Side-chain replacements in a minibinder against a fungal CoA-binding domain

The binder covers a surface made of short helical stretches and the loops between them, with a tyrosine and two lysines on one side, proline- and glycine-containing loops nearby, and a hydrophobic patch ending in an aspartate. That surface belongs to a CoA-binding domain-containing protein from Pezizomycotina, and the sequence here may be just one domain of it. Nobody has measured binding: the structures and outcomes all come from a prediction model.

Target: METAIRTFFANPRFAVVGASSDTAKYGYKVFAWYLSHGLPVTGINPKTPTILEQQTVPGLDSLEAPSETSVSIITPPAITLKTVERAKELGIKVVWCQPGSENEEVLQFAKNNGITCIANGACVLVDGENGLKLAGRDWKL

Starting binder, 65 residues: SNPGESDEEFEDRFLVGLTRILFKRYKKRGMNVEEMAEAAYPYFNPDRRDRVREVLEELEAEANQ

Structure prediction before any mutation:
């Protein structure tokens, strides 16, 4: 667990698949978490072009440096699987499935394809600051 | 995987998963359910607090089985 979280926060860039402008949704809270910690984050939403005054992109294909981007995922498992399949094709090396986003098929795909997948008992809202410490990374409030 | 899952069903599954993460930590610290609920509430929207409490009570009952 700690090794995977250290790897996640070692990358210079982040993305949030399932970012949302709806304050009732966890995709909002997770995206806001990265912004509030001053981390370089891209929100990914196929329908909403601006979230929390940040321009979003519609999908992973729009990331400028996917191999240097760690991805938090807040989507139903069937969508998560498609996301991780595309992540493999783009050279994304580490993903974090937030609670409820993974199933056994997602976990097996990541394992079979050499993608580091954080899931099962970790959430960035709870574990993110300790993860930044483990990676030797400062953050701004 | 739950094809056809509503947004509300997904958000509840996230809530249950996050509550379980917090429960394991709070239980390890020796907290009771009242203490767990108060510590957990900042992670959730206020209108979800009854649901969070319900999940904590279910997990506590399961752990005391």
């Amino acid at each position: 667990m700690e090794t995977a979280i250290r790897t996640f926060f070692a990358n210079p860039r982040f993305a949030v698949v399932g970012a949302s402008s709806d304050t009732a949704k966890y995709g909002y809270k997770v995206f806001a978490w990265y912004l509030s910690h001053g981390l370089p984050v891209t929100g990914i939403n196929p329908k909403t072009p601006t979230i929390l005054e940040q321009q979003t992109v519609p999908g992973l294909d729009s990331l400028e440096a996917p191999s240097e981007t760690s991805v938090s995922i807040i989507t139903p498992p069937a969508i998560t699987l498609k996301t991780v399949e595309r992540a493999k094709e783009l050279g994304i090396k580490v993903v974090w499935c937030q609670p409820g986003s993974e199933n056994e098929e997602v976990l097996q795909f990541a394992k079979n394809n050499g993608i580091t997948c954080i899931a099962n008992g970790a959430c960035v809202l709870v574990d993110g600051e300790n993860g930044l410490k483990l990676a030797g990374r400062d953050w701004k409030l | 995987s739950n094809p056809g899952e509503s947004d509300e069903e997904f958000e509840d599954r996230f809530l249950v998963g996050l509550t379980r993460i917090l429960f394991k930590r709070y239980k390890k610290r020796g907290m009771n359910v009242e203490e767990m609920a108060e510590a957990a509430y900042p992670y959730f929207n206020p209108d979800r607090r009854d649901r969070v409490r319900e999940v904590l009570e279910e997990l506590e009952a399961e752990a005391n089985q």

The binder's first helix supplies most of the interface, laying F10, F14, L18, I21 and L22 along the target. Y43 in its second helix and F44 and N45 in the following loop cover the rest. Each variant is compared with the working design, the best one so far, which at first is the starting binder.

In terms of binding the target, E5K, F10S and F44D together presumably make the binder far inferior to the working design. The model finds no reliable placement for it. Binder F10 had rested against target I74, T75, P76 and G100, and F44 against target Y26, while E5 only grazed target P76. Trading two aromatic rings for small polar groups plausibly removes much of the buried surface, though no one replacement can be blamed.

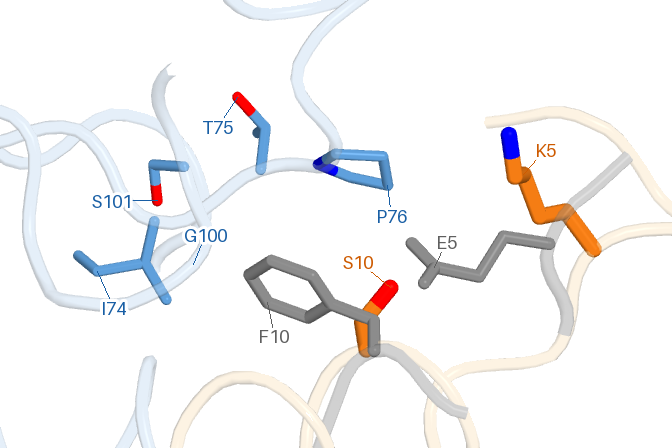
F10S and E5K, laid onto the earlier design's pose near target I74, T75, P76 and G100, with old side chains gray, new ones orange and target residues blue. Here and below, any dashes link polar atoms that lie close in one sampled model; the description keeps to bonds found in a majority of the models.

If E11Q is made, the binder is predicted to bind about equally well. Like the glutamate, this first-helix glutamine lies against target K25 and hydrogen-bonds to the backbone of target Y26, and it adds some contact with that tyrosine. The negative charge seems dispensable. The working design stays as it is.

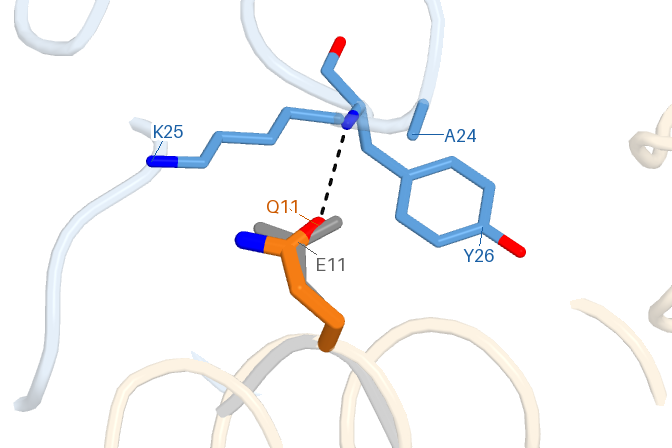
E11Q beside target A24, K25 and Y26.

When you put F10I, R13Q and F14Y into the binder, predicted affinity holds. I10 retains only target P76, and Q13 keeps the hydrogen bond to the target G100 backbone but gives up the arginine's packing. Y14 shifts from target Q98, P99 and C123 toward T75 and G100, hydrogen-bonding to the T75 backbone, while binder L18 and I21 take up P99. Losses and gains may cancel, and the set is not kept.

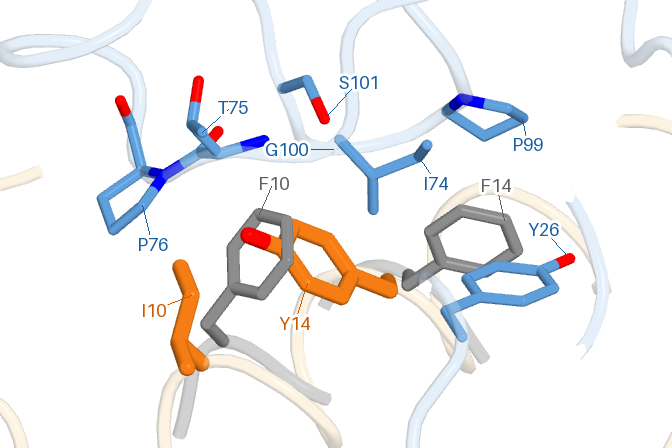
F14Y and F10I among target Y26, I74, T75, P76, P99 and G100.

Put simply, Y41R makes this binder stick more tightly in the model. Neither residue at this second-helix position has a lasting contact with the target. Elsewhere, binder L18 gains target Y26 and N45 loses a hydrogen bond to the target A24 backbone. These small shifts don't really explain the gain, which may be indirect. Y41R joins the working design.

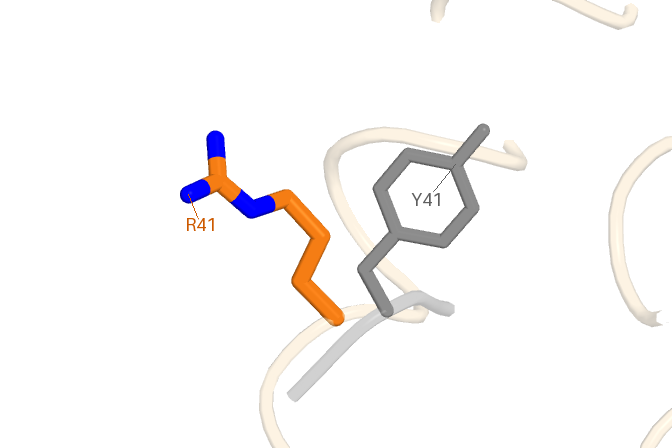
Y41R, with no target residue close enough to draw.

F14L makes predicted binding weaker. The phenylalanine, in the middle of the first helix, spans target Y26, I74, Q98, P99 and C123. Leucine keeps Y26 and I74 and picks up G100, but loses the rest, and binder I21 slips off target C123 and V126. Since tyrosine was tolerated here in combination, the site probably wants the breadth of an aromatic ring. F14 stays.

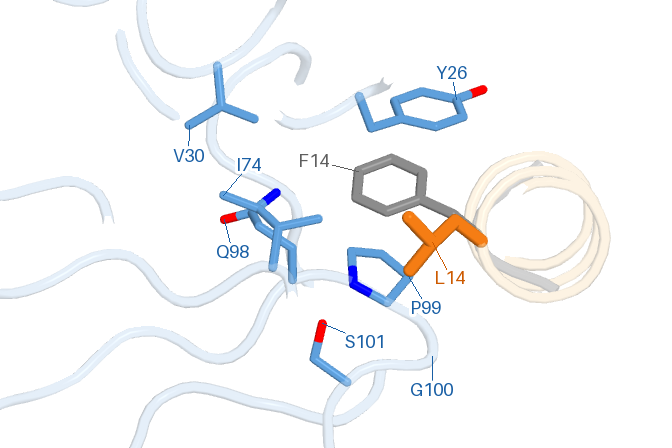
F14L among target Y26, I74, Q98, P99 and G100.

With P3A as the modification, the binder's computed affinity holds steady. Neither proline nor alanine in this N-terminal loop has a persistent target contact, so there is little to gain or lose. It is not adopted.

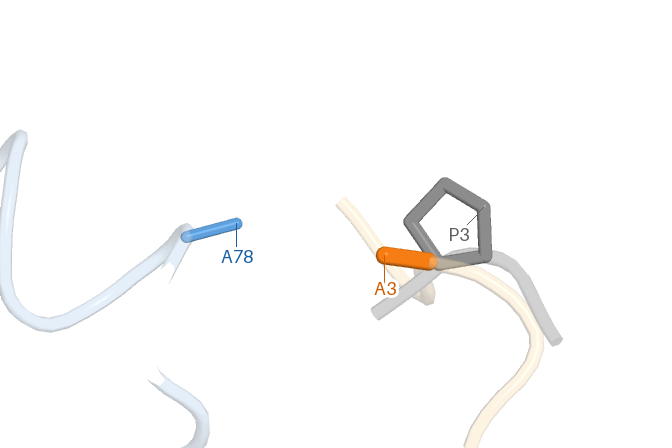
P3A near target A78.

As far as binding goes, E5R, R13H and Y43H presumably leave the binder far behind the working design. Binder Y43 had covered target L125 and V126, which the smaller, more polar histidine merely brushes. H13 loses the hydrogen bond to the target G100 backbone, and R5 finds no steady partner. Loosening both ends of the interface at once is a likely cause, and the set is dropped.

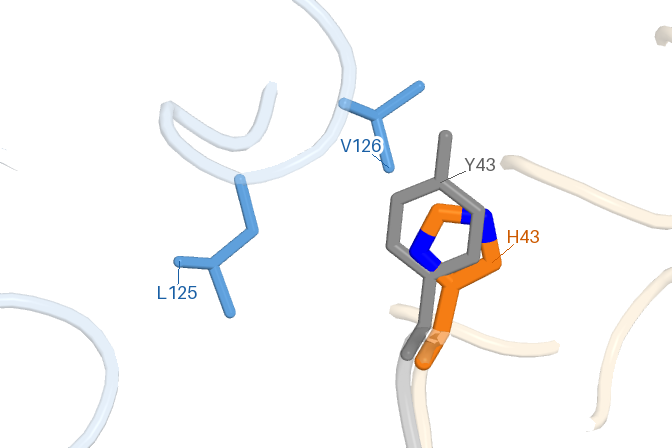
Y43H beside target L125 and V126.

If E11Q is made again, now on top of Y41R, the binder is expected to bind just as well as the working design. Contact with target K25 and the hydrogen bond to the target Y26 backbone both persist. Binder L18 loses target Y26 at no evident cost, so that contact is probably not decisive. The working design is unchanged.

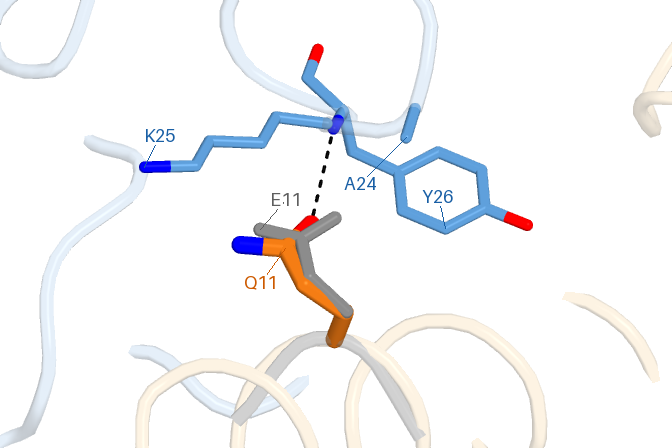
E11Q in the Y41R background, beside target A24, K25 and Y26.

When you put E11R into the binder, modelled affinity falls. The arginine still lies along target K25, but it brings a positive charge close to that lysine and no longer hydrogen-bonds to the target Y26 backbone. Given that neutral glutamine is tolerated, repulsion and the missing bond are the likely costs. It is discarded.

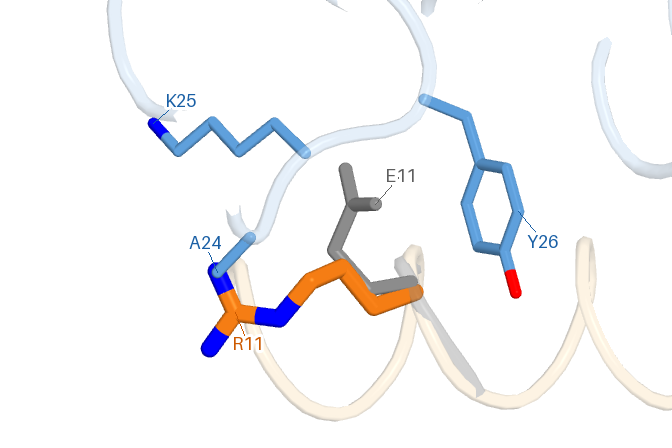
E11R beside target A24, K25 and Y26.

In short, N2Y, E5V and L18Y make this binder stick far less tightly in the prediction. No dependable bound arrangement emerges. Binder N2 and E5 only skimmed the region around target P76, whereas L18 sat within the interface against target Y26 and C123. A bulky tyrosine crowding that spot is the natural suspect, though it is not tested alone. None is kept.

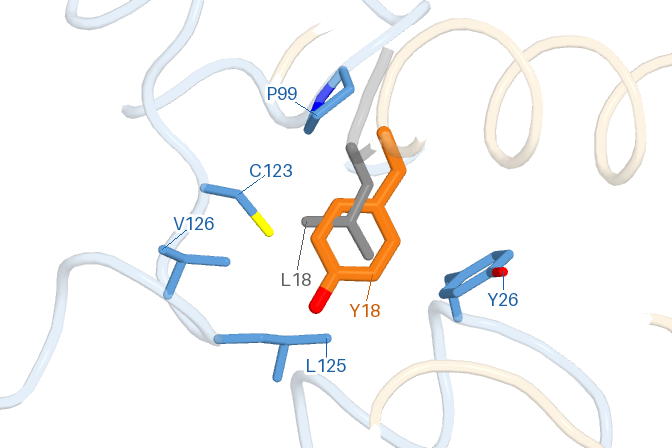
L18Y among target Y26, P99, C123, L125 and V126.

G17N, Y43P and N45P make computed binding much weaker. Binder N17 gains firmer contact with target P99, but P43 holds only target V126, without L125, and P45 loses the asparagine's hydrogen bonds to target K29 and the T23 backbone. Proline also lacks a backbone NH, so these prolines may distort the end of the second helix and its loop. The set is dropped.

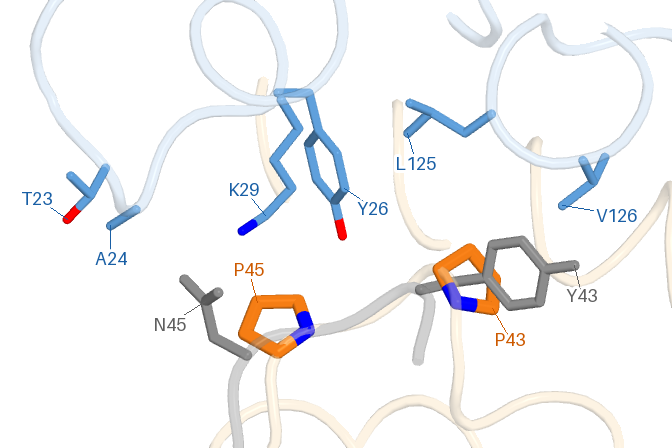
Y43P and N45P near target T23, A24, Y26, K29, L125 and V126.

Once the binder is modified by E11D, R13Q and L18K, its predicted affinity falls sharply. The model cannot settle on a bound position. Lysine puts a charge where binder L18 met target Y26 and C123, and the shorter aspartate may not reach the target Y26 backbone. R13Q appeared earlier in a tolerated set, which points tentatively to the other two. None goes forward.

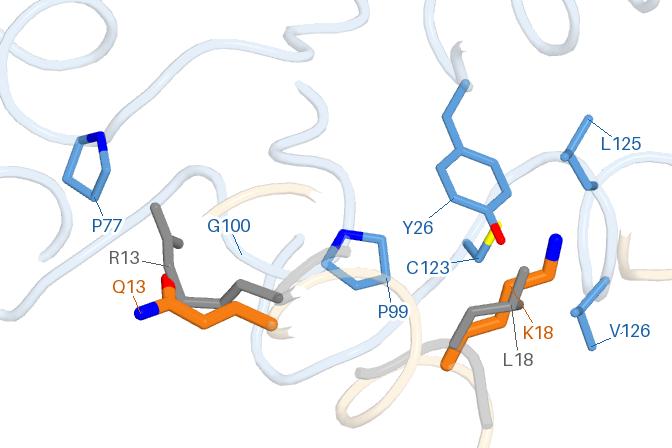
L18K and R13Q near target Y26, P77, P99, G100 and C123.

For binding the target, L22W presumably makes the binder inferior to the working design. Tryptophan touches target V126 as leucine did, but binder Y43 loses target L125 and V126, and F44 loses target Y26. The large ring on the first helix seems to displace these neighbors, so L22 stays.

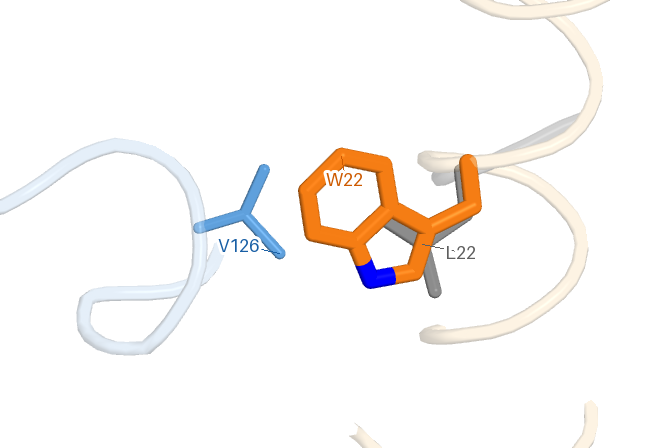
L22W beside target V126.

If E11Q, F44H and N45A are made together, the binder is predicted to bind better. Binder H44 keeps the phenylalanine's contact with target Y26 and adds a hydrogen bond to it. A45 gives up the asparagine's hydrogen bonds, but new ones form from the binder P42 backbone to target K29 and from binder R48 to the target A24 backbone. Binder Q11 keeps its hydrogen bond and, along with L15, now leans on target Y26. E11Q alone was neutral, which suggests the loop replacements matter, although their shares cannot be separated. All three enter the working design.

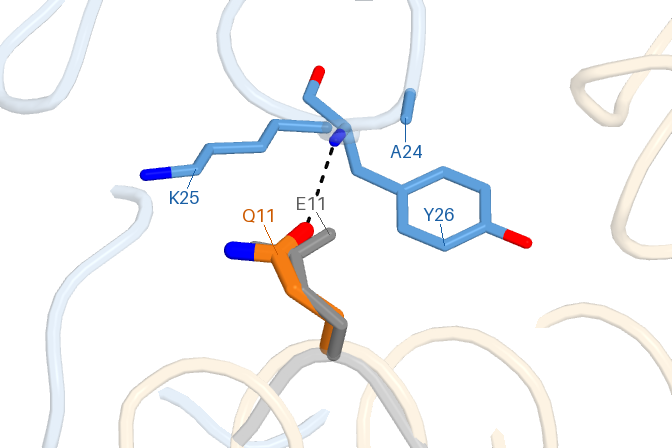
E11Q beside target A24, K25 and Y26.

When you put R25K into the binder, computed affinity holds. This first-helix lysine still lies against target V126 but lacks the arginine's salt bridge to target D127, so that bridge appears to contribute little. R25 is retained.

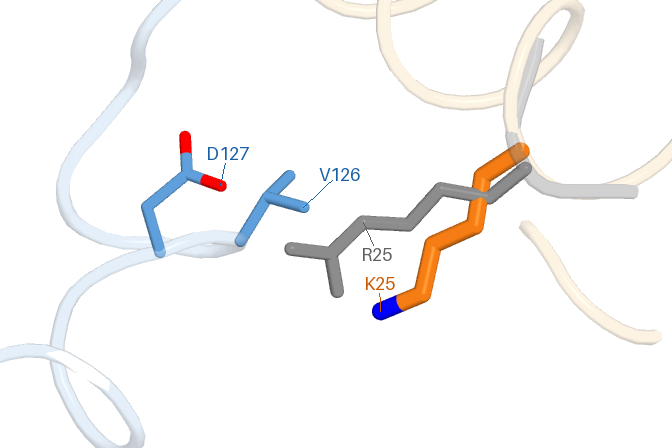
R25K near target V126 and D127.

Put simply, R49H leaves this binder sticking just as before in the model. Neither side chain at this third-helix position engages the target steadily, and the replacement is not taken up.

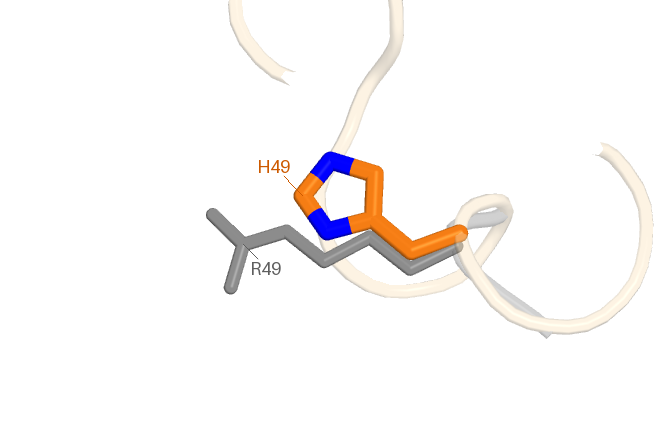
R49H, with no target residue near enough to show.

The best design overall carries E11Q, Y41R, F44H and N45A. It is predicted to bind far better than the starting binder, with a confidently modelled interface.

Final binder: SNPGESDEEFQDRFLVGLTRILFKRYKKRGMNVEEMAEAARPYHAPDRRDRVREVLEELEAEANQ

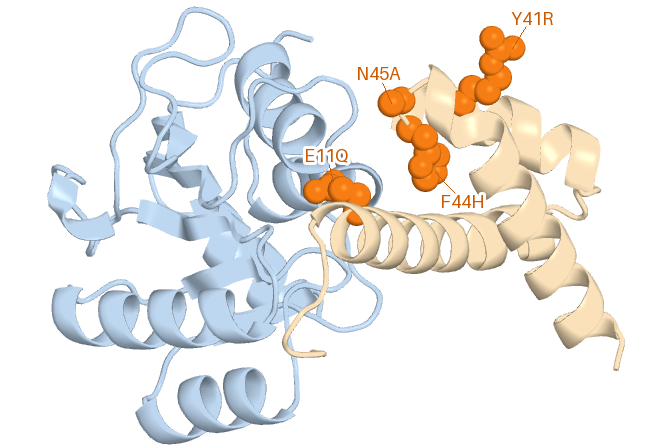
The whole final complex, with the target pale blue, the binder pale orange and the side chains that differ from the start as orange spheres.

For this target, the predictions favor a hydrophobic stripe along the binder's first helix: a sizable nonpolar residue at 10 over the loop around target P76, an aromatic ring at 14 between target Y26 and P99, and medium aliphatic side chains at 18, 21 and 22 against target C123 and V126. They also favor keeping tyrosine at binder position 43 over target L125 and V126.

Around the edges, the model favors glutamate or glutamine at binder position 11 to hydrogen-bond to the target Y26 backbone, a donor at 13 for the target G100 backbone, H44 paired with A45, and arginine at 41 despite its lack of direct contact. It disfavors a positive charge at 11, leucine at 14 and tryptophan at 22. On the weaker evidence of combined replacements, also avoid serine at 10, aspartate at 44, charge or extra bulk at 18, histidine at 13 or 43, and proline at 43 or 45.